# Exploring a minibinder's interface with a DUF6036 protein

The target is a DUF6036 domain-containing protein from the Bacteroidota/Chlorobiota group, and the starting design is a 69-residue minibinder.

Target sequence: MLSNEFKEFARLLNDQKVEYLLVGGYAVVLYGYVRYTGDIDFWINPTKKNAAKVVEVLNDFGFGSLDLGVEDFTKEDQIIQLGYPPNRIDIITSVTGLTFSDSYSNRNSFTIEGVAIQTISLEDLKKNKKASGRYKDLDDLENL

Starting binder: NNYKIKFIIATRYSKGKLSVYLMEARAKLAGDDNEDGYVPILSAEIEAEPSEVDAVQEEFMQAAEALLQ

The predicted pose of the binder on its target:
């Protein structure tokens, strides 16, 4: 079940044709391991074209006053967080152990409450959890 | 109902620097497409590792809530 804010953000990503992948805890839940997750994680393609679309999404979502630009979304290891748990939206440019182009080619689309959500494959989700290696990540891996 | 006017946290992490913002919701105005959404009213910049980002956000949120009381 997605919050109204999560659904609105995902609709904006889709409307602007942003290349993104749902990763992290919500992806774990979608693949059948139901557990608490305090945020929703969107991994975006860090190209100039895609970054410009992400900037437009942020403006449309009400965060234009942060003056985020294309350069904030074309560098590796960028993290933008909107809100705080349990309703935080995370936008990231890197996922440990993966490259965006490979993972995007293997993506799965889920439709949740009328919203299409582009999601990391189960195989790549497991690869990320193994590479990250924190206790919660290894717990997720055992239950996927 | 005042439930639609709220504060929210935004953070931006890049290259060891974490910027944290307390944002105030503004009502959308008809015909003014530049002034809707959230506006920062308090911010801080902190040197942090990626693993520290969530903890720093929580500390900033707690401090901001104390100031707004």
């Amino acid at each position: 079940m997605l919050s109204n804010e999560f659904k609105e953000f995902a609709r904006l990503l889709n409307d602007q044709k942003v290349e993104y992948l749902l990763v992290g805890g919500y992806a774990v839940v979608l693949y059948g391991y139901v557990r608490y997750t305090g945020d929703i994680d969107f991994w975006i393609n860090p190209t100039k074209k895609n970054a410009a679309k992400v900037v437009e999404v942020l403006n449309d979502f009400g965060f234009g006053s942060l003056d985020l630009g294309v350069e904030d979304f074309t560098k590796e290891d960028q993290i933008i967080q909107l809100g705080y748990p349990p309703n935080r939206i995370d936008i990231i440019t890197s996922v440990t152990g993966l490259t965006f182009s490979d993972s995007y080619s293997n993506r799965n689309s889920f439709t949740i409450e009328g919203v299409a959500i582009q999601t990391i494959s189960l195989e790549d989700l497991k690869k990320n959890k193994k590479a990250s290696g924190r206790y919660k990540d290894l717990d997720d891996l055992e239950n996927l | 109902n005042n439930y639609k006017i709220k504060f929210i946290i935004a953070t931006r992490y890049s290259k060891g620097k974490l910027s944290v913002y307390l944002m105030e919701a503004r009502a959308k105005l008809a015909g003014d497409d530049n002034e809707d959404g959230y506006v920062p009213i308090l911010s801080a910049e902190i040197e942090a590792e990626p693993s520290e980002v969530d903890a720093v956000q929580e500390e900033f949120m707690q401090a901001a809530e104390a100031l707004l009381q």

Nothing here was measured in an experiment: structures and binding effects alike are computational predictions.

The binder lays its second strand alongside a target strand, with its Ile9, Thr11 and Tyr13 making backbone hydrogen bonds to target Gly83, Gln81 and Ile79. From the binder's first helix, Asp54 and Gln57 reach target Arg88, while Met61 rests against target Tyr84. Binder Tyr21 and Met23 cover Leu66 in a target loop.

Each variant is made from the best design so far, called the parent, and compared with it.

## 1. A10H

Problem: Is A10H expected to raise or lower affinity?

Solution: It is expected to lower it. Binder Ala10, on strand 2, lightly touches target Phe63, Leu66, Gln81 and Leu82. Histidine may be too bulky for that space, though the variant has no reliable bound model to confirm this.

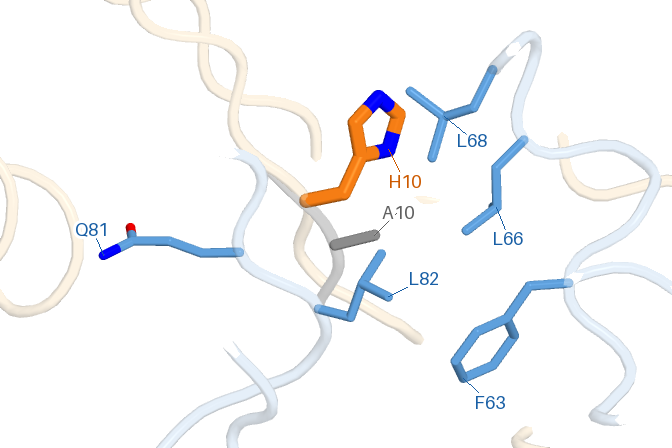
A10H, with the old side chain in gray, the new one in orange, and target residues including Phe63, Leu66 and Leu82 in blue. Dashes in these pictures mark polar contacts in a single prediction; the text goes by what most predictions agree on, which may be fewer bonds.

## 2. P40K

Problem: Should we expect P40K to leave binding intact, or change it?

Solution: The prediction is a large change for the worse. Binder Pro40, on strand 4, only grazes target Ser65, and the lysine variant cannot be placed with confidence. So faint a contact does not explain the loss.

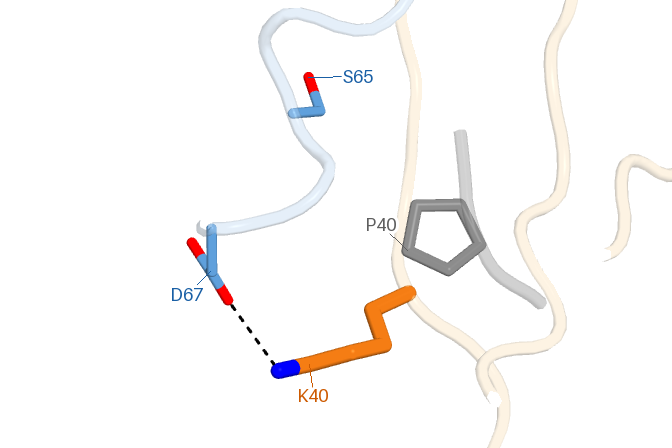
P40K beside target Ser65 and Asp67.

## 3. E45K

Problem: Does E45K make the binder less effective?

Solution: No, it is predicted to be far more effective, and this variant becomes the parent. On binder strand 4, Glu45 has no steady partner, whereas Lys45 forms a salt bridge with target Asp67. Replacing a negative charge with a positive one near that aspartate plausibly drives the gain.

The pose also shifts. Binder Phe7, Ile8 and Tyr13 gain contacts with target Tyr84, Leu66 and Gln81, respectively. Binder Ile8 and Arg12 leave target Gly83 and Leu68, and binder Thr11 keeps its backbone hydrogen bond to target Gln81 but loses the side-chain one.

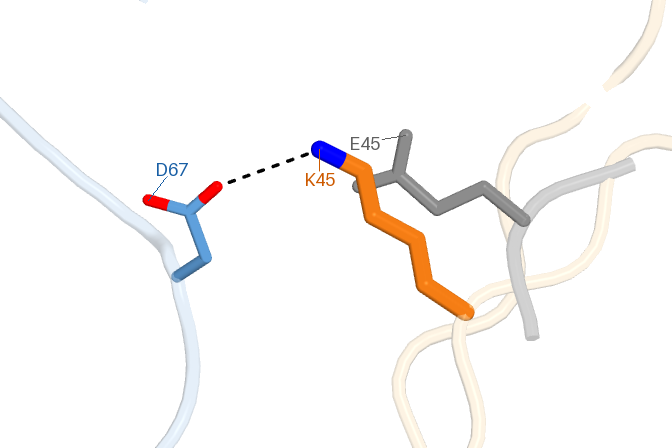
E45K and target Asp67, with the old binder overlaid on the new pose.

## 4. I9L/K15Y

Problem: How does I9L/K15Y bind compared with the parent?

Solution: It is predicted to bind far more weakly. In the parent, binder Ile9 bonds to target Gly83 and leans on target Tyr84, while binder loop residue Lys15 makes a backbone hydrogen bond with target Asp77. The variant has no dependable pose, and neither mutation can be blamed alone.

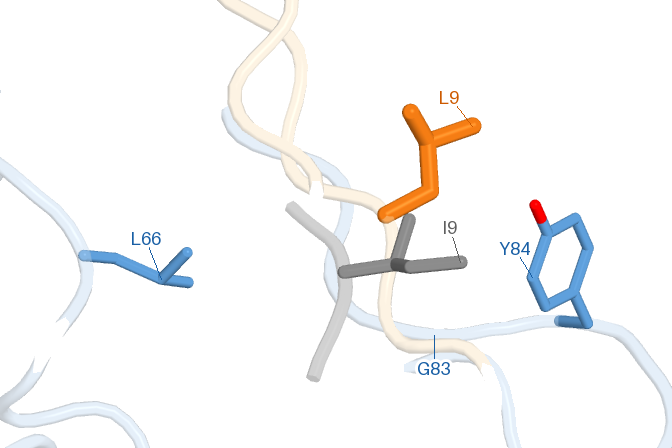
I9L with target Leu66, Gly83 and Tyr84.

## 5. A10R/M61A

Problem: Does A10R/M61A make a better or a worse binder?

Solution: A much worse one, by prediction, with no clear docking position. Arginine may crowd the space around binder Ala10, bordered by target Leu66, Leu68 and Leu82. Alanine also lacks the reach of binder Met61 toward target Tyr84, so either mutation could hurt.

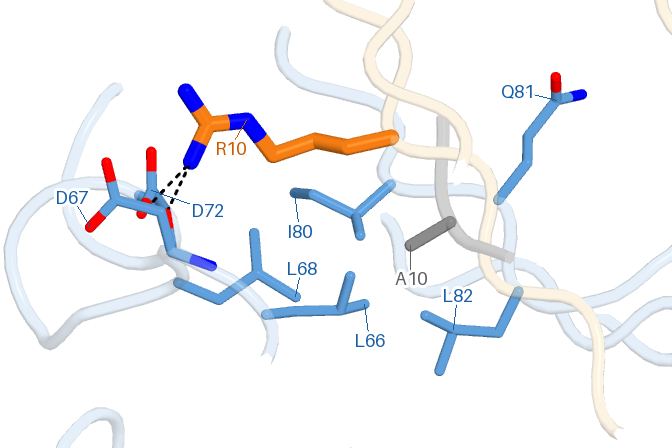
A10R among target Leu66, Leu68, Gln81 and Leu82.

## 6. I9L/R12D

Problem: Is I9L/R12D expected to enhance or reduce affinity?

Solution: It is expected to reduce it sharply, and no trustworthy complex emerges. Binder Arg12, on strand 2, forms a salt bridge with target Asp72, so an aspartate there could turn attraction into repulsion. I9L also changes the branching beside target Tyr84, and its share is unknown.

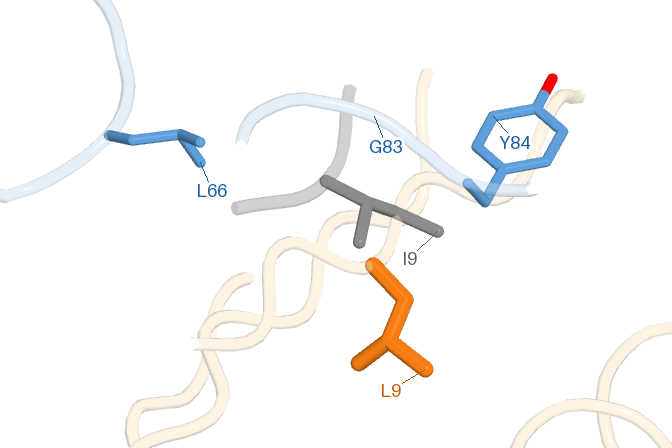
I9L near target Leu66, Gly83 and Tyr84, with the variant overlaid on the parent's pose.

## 7. S14M/M23I

Problem: Should S14M/M23I preserve binding, or alter it?

Solution: Computed binding becomes much worse, and the pose is uncertain. Binder Ser14, on strand 2, hydrogen-bonds to target Gln78, a role methionine is poorly suited to. Binder Met23, on strand 3, only brushes target Leu66 in this parent, but its replacement may matter too.

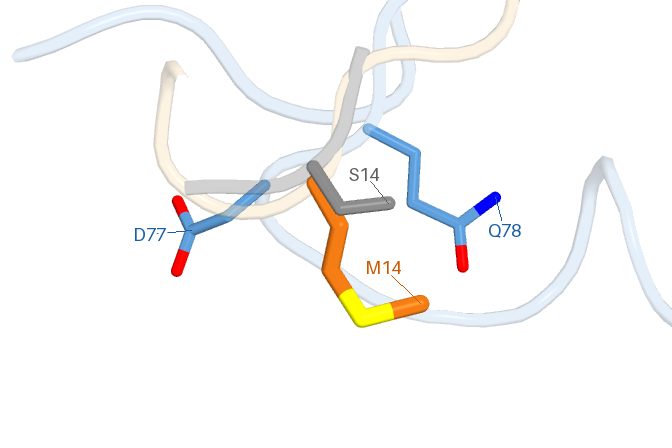
S14M next to target Asp77 and Gln78.

## 8. M61N

Problem: Does M61N render the binder less effective?

Solution: Yes, far less effective in the prediction, which settles on no convincing pose. Binder Met61 offers a flexible, nonpolar surface to the ring of target Tyr84. Asparagine is shorter and polar, so this single mutation suggests that the packing matters.

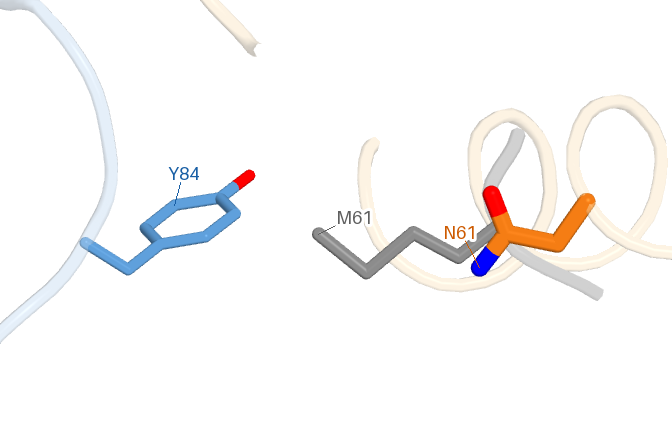
M61N and target Tyr84.

## 9. L22A

Problem: How does the L22A variant's binding compare with the parent's?

Solution: Its modelled binding is far weaker. Binder Leu22, on strand 3, nestles against target Leu66 and Leu68, while alanine reaches only Leu66. The smaller side chain probably leaves this hydrophobic patch poorly covered.

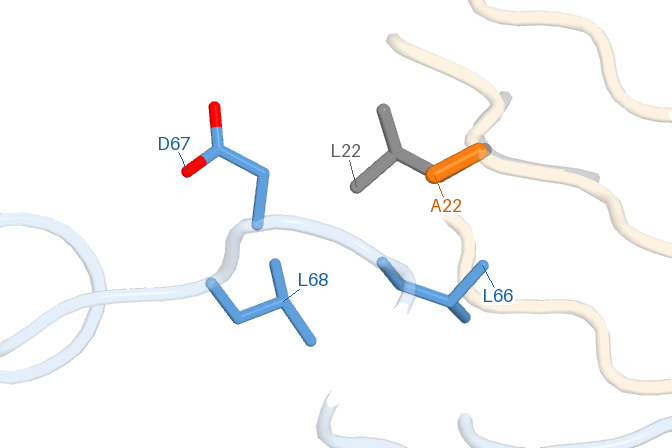
L22A facing target Leu66, Asp67 and Leu68.

## 10. K15H/E24D

Problem: Would you judge K15H/E24D a better or a worse binder?

Solution: It is predicted to be much worse, and its placement is unresolved. In the parent, binder Lys15 contacts target Asp77, and binder Glu24, on strand 3, hydrogen-bonds to target Ser65. Aspartate might fall short of that serine, but its effect cannot be separated from the histidine's.

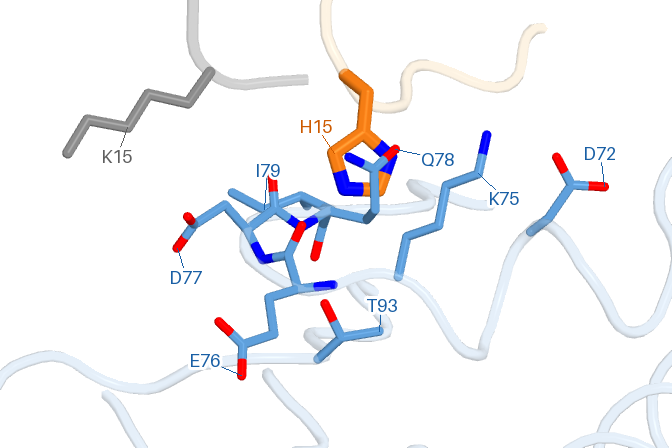
K15H near target Lys75, Glu76 and Asp77, with the variant overlaid on the parent's pose.

## 11. L22R

Problem: Is L22R expected to strengthen or weaken binding?

Solution: It is expected to weaken it. Like leucine, binder Arg22 lies against target Leu66 and Leu68, and it adds a hydrogen bond to the Leu66 backbone and a salt bridge with target Asp72. Binder Arg12 also gains packing with target Ile80.

However, binder Lys45 loses its bridge to target Asp67, and binder Lys15 lets go of target Asp77. Those losses may outweigh the local gains.

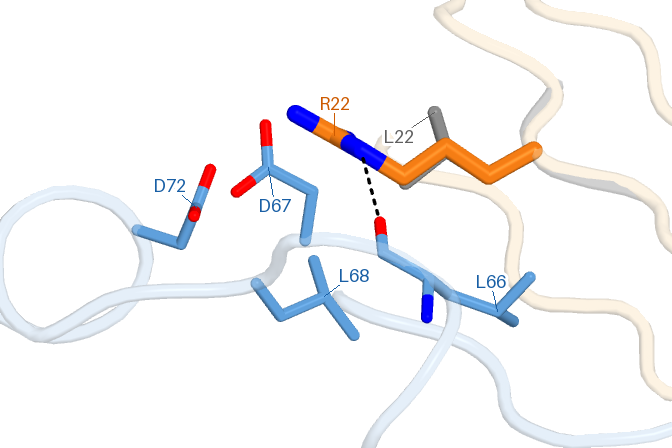
L22R with target Leu66, Asp67, Leu68 and Asp72.

## 12. T11L

Problem: Should we expect binding to stay the same with T11L, or change?

Solution: Expect a large change for the worse, with no well-defined complex. Binder Thr11 pairs with target Gln81 through its backbone, which leucine could also do, so the contact alone gives no explanation. Threonine's beta branching may help hold the strand in shape.

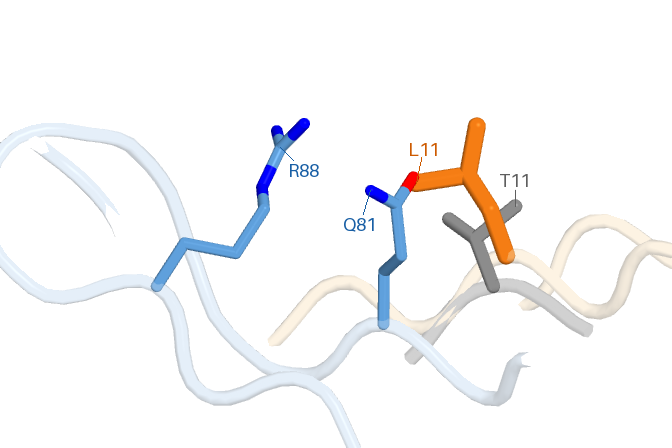
T11L beside target Gln81 and Arg88.

## 13. I8L/L22N

Problem: Does I8L/L22N leave the binder less effective?

Solution: Yes, it is predicted to be less effective. In the binder's loop, Leu8 keeps isoleucine's contacts with target Phe63 and Leu66. Binder Asn22 retains target Leu66 but loses Leu68, and binder Lys15 parts from target Asp77. A polar residue may suit the leucine patch poorly, although neither mutation is tested alone.

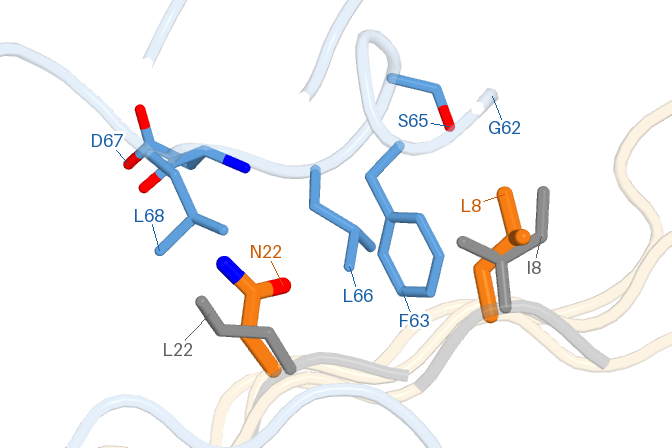
I8L/L22N with target Phe63, Leu66 and Leu68.

## 14. I8N/E24V

Problem: How does I8N/E24V bind relative to the parent?

Solution: Far more weakly, according to the prediction, and without a reliable pose. I8N puts a polar group where the binder meets target Phe63 and Leu66, while E24V removes the group that bonds to target Ser65. Both are plausible mismatches.

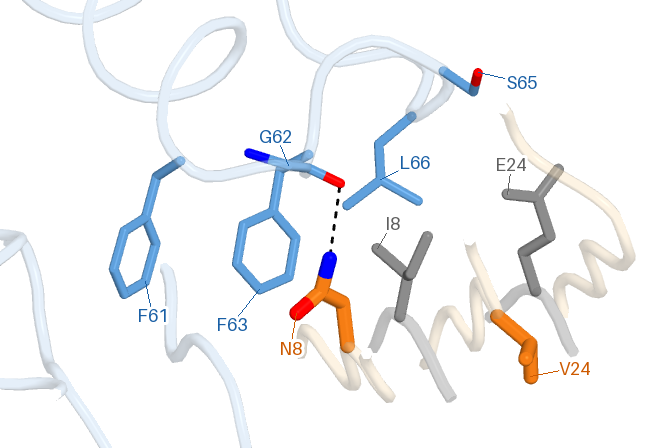
I8N/E24V near target Phe63, Ser65 and Leu66.

## 15. S14G/L22A

Problem: Does S14G/L22A turn this into a better or a worse binder?

Solution: A far worse one, as computed. Binder Gly14 loses serine's hydrogen bond to target Gln78, and binder Ala22 again misses target Leu68, though binder Arg12 picks up target Ile80. L22A is very costly alone, so the effect of S14G remains unclear.

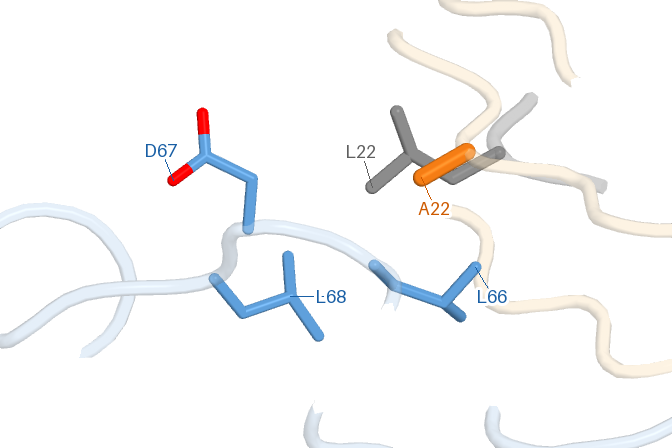
L22A alongside target Leu66, Asp67 and Leu68.

## 16. I8P/S51E

Problem: Is I8P/S51E expected to increase or decrease affinity?

Solution: It is expected to increase it, and both mutations are kept. Where binder Ile8 presses against target Phe63 and Leu66, Pro8 only skims those residues and target Gly62 and Ser65. Binder position 51, in helix 1, has no steady target contact before or after. Binder Gln57 gains a hydrogen bond to the backbone of target Gly83, while binder Lys15 loses its backbone bond to target Asp77.

These contacts do not clearly explain the gain. Proline may stiffen the loop leading into strand 2, but neither mutation can take sole credit.

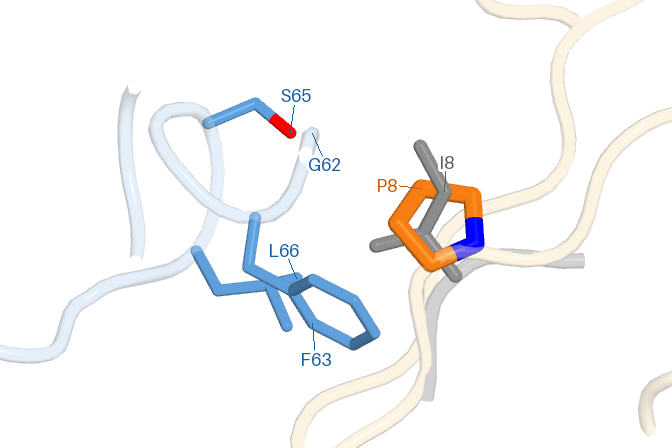
I8P with target Gly62, Phe63, Ser65 and Leu66.

## What this target wants

The best design overall is I8P/E45K/S51E. It is predicted to bind far better than the start, with a confidently modelled interface.

Final binder: NNYKIKFPIATRYSKGKLSVYLMEARAKLAGDDNEDGYVPILSAKIEAEPEEVDAVQEEFMQAAEALLQ

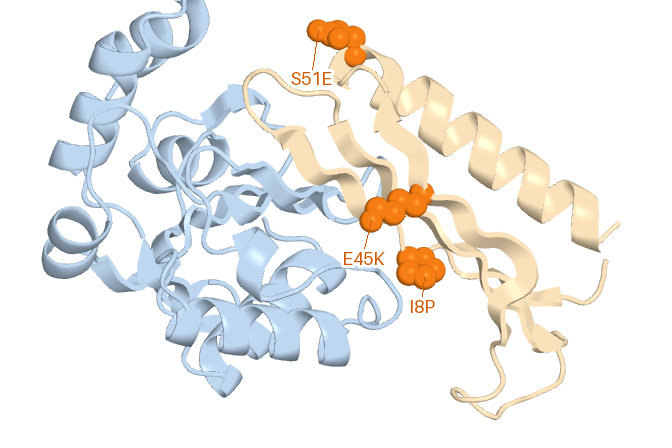
The final complex, with the target in pale blue, the binder in pale orange and the I8P/E45K/S51E side chains as orange spheres.

The predictions favor a binder strand that pairs through Ile9, Thr11 and Tyr13 with target Gly83, Gln81 and Ile79. Around it, they favor nonpolar side chains: binder Phe7, Ile9 and Met61 against target Tyr84, and binder Leu22 across target Leu66 and Leu68.

The favored design also matches charges, pairing binder Lys45, Arg12 and Asp54 with target Asp67, Asp72 and Arg88. Of these, Lys45 has the most direct support. Polar binder residues Ser14, Glu24 and Gln57 add hydrogen bonds to target Gln78, Ser65 and Arg88, and binder Pro8 and Glu51 are favored as a pair.

On the binder, the predictions argue against bulk at Ala10, leucine at Thr11, lysine at Pro40, and small or polar replacements for Leu22 or Met61. They also caution against gaining contacts at one position while losing established ones elsewhere.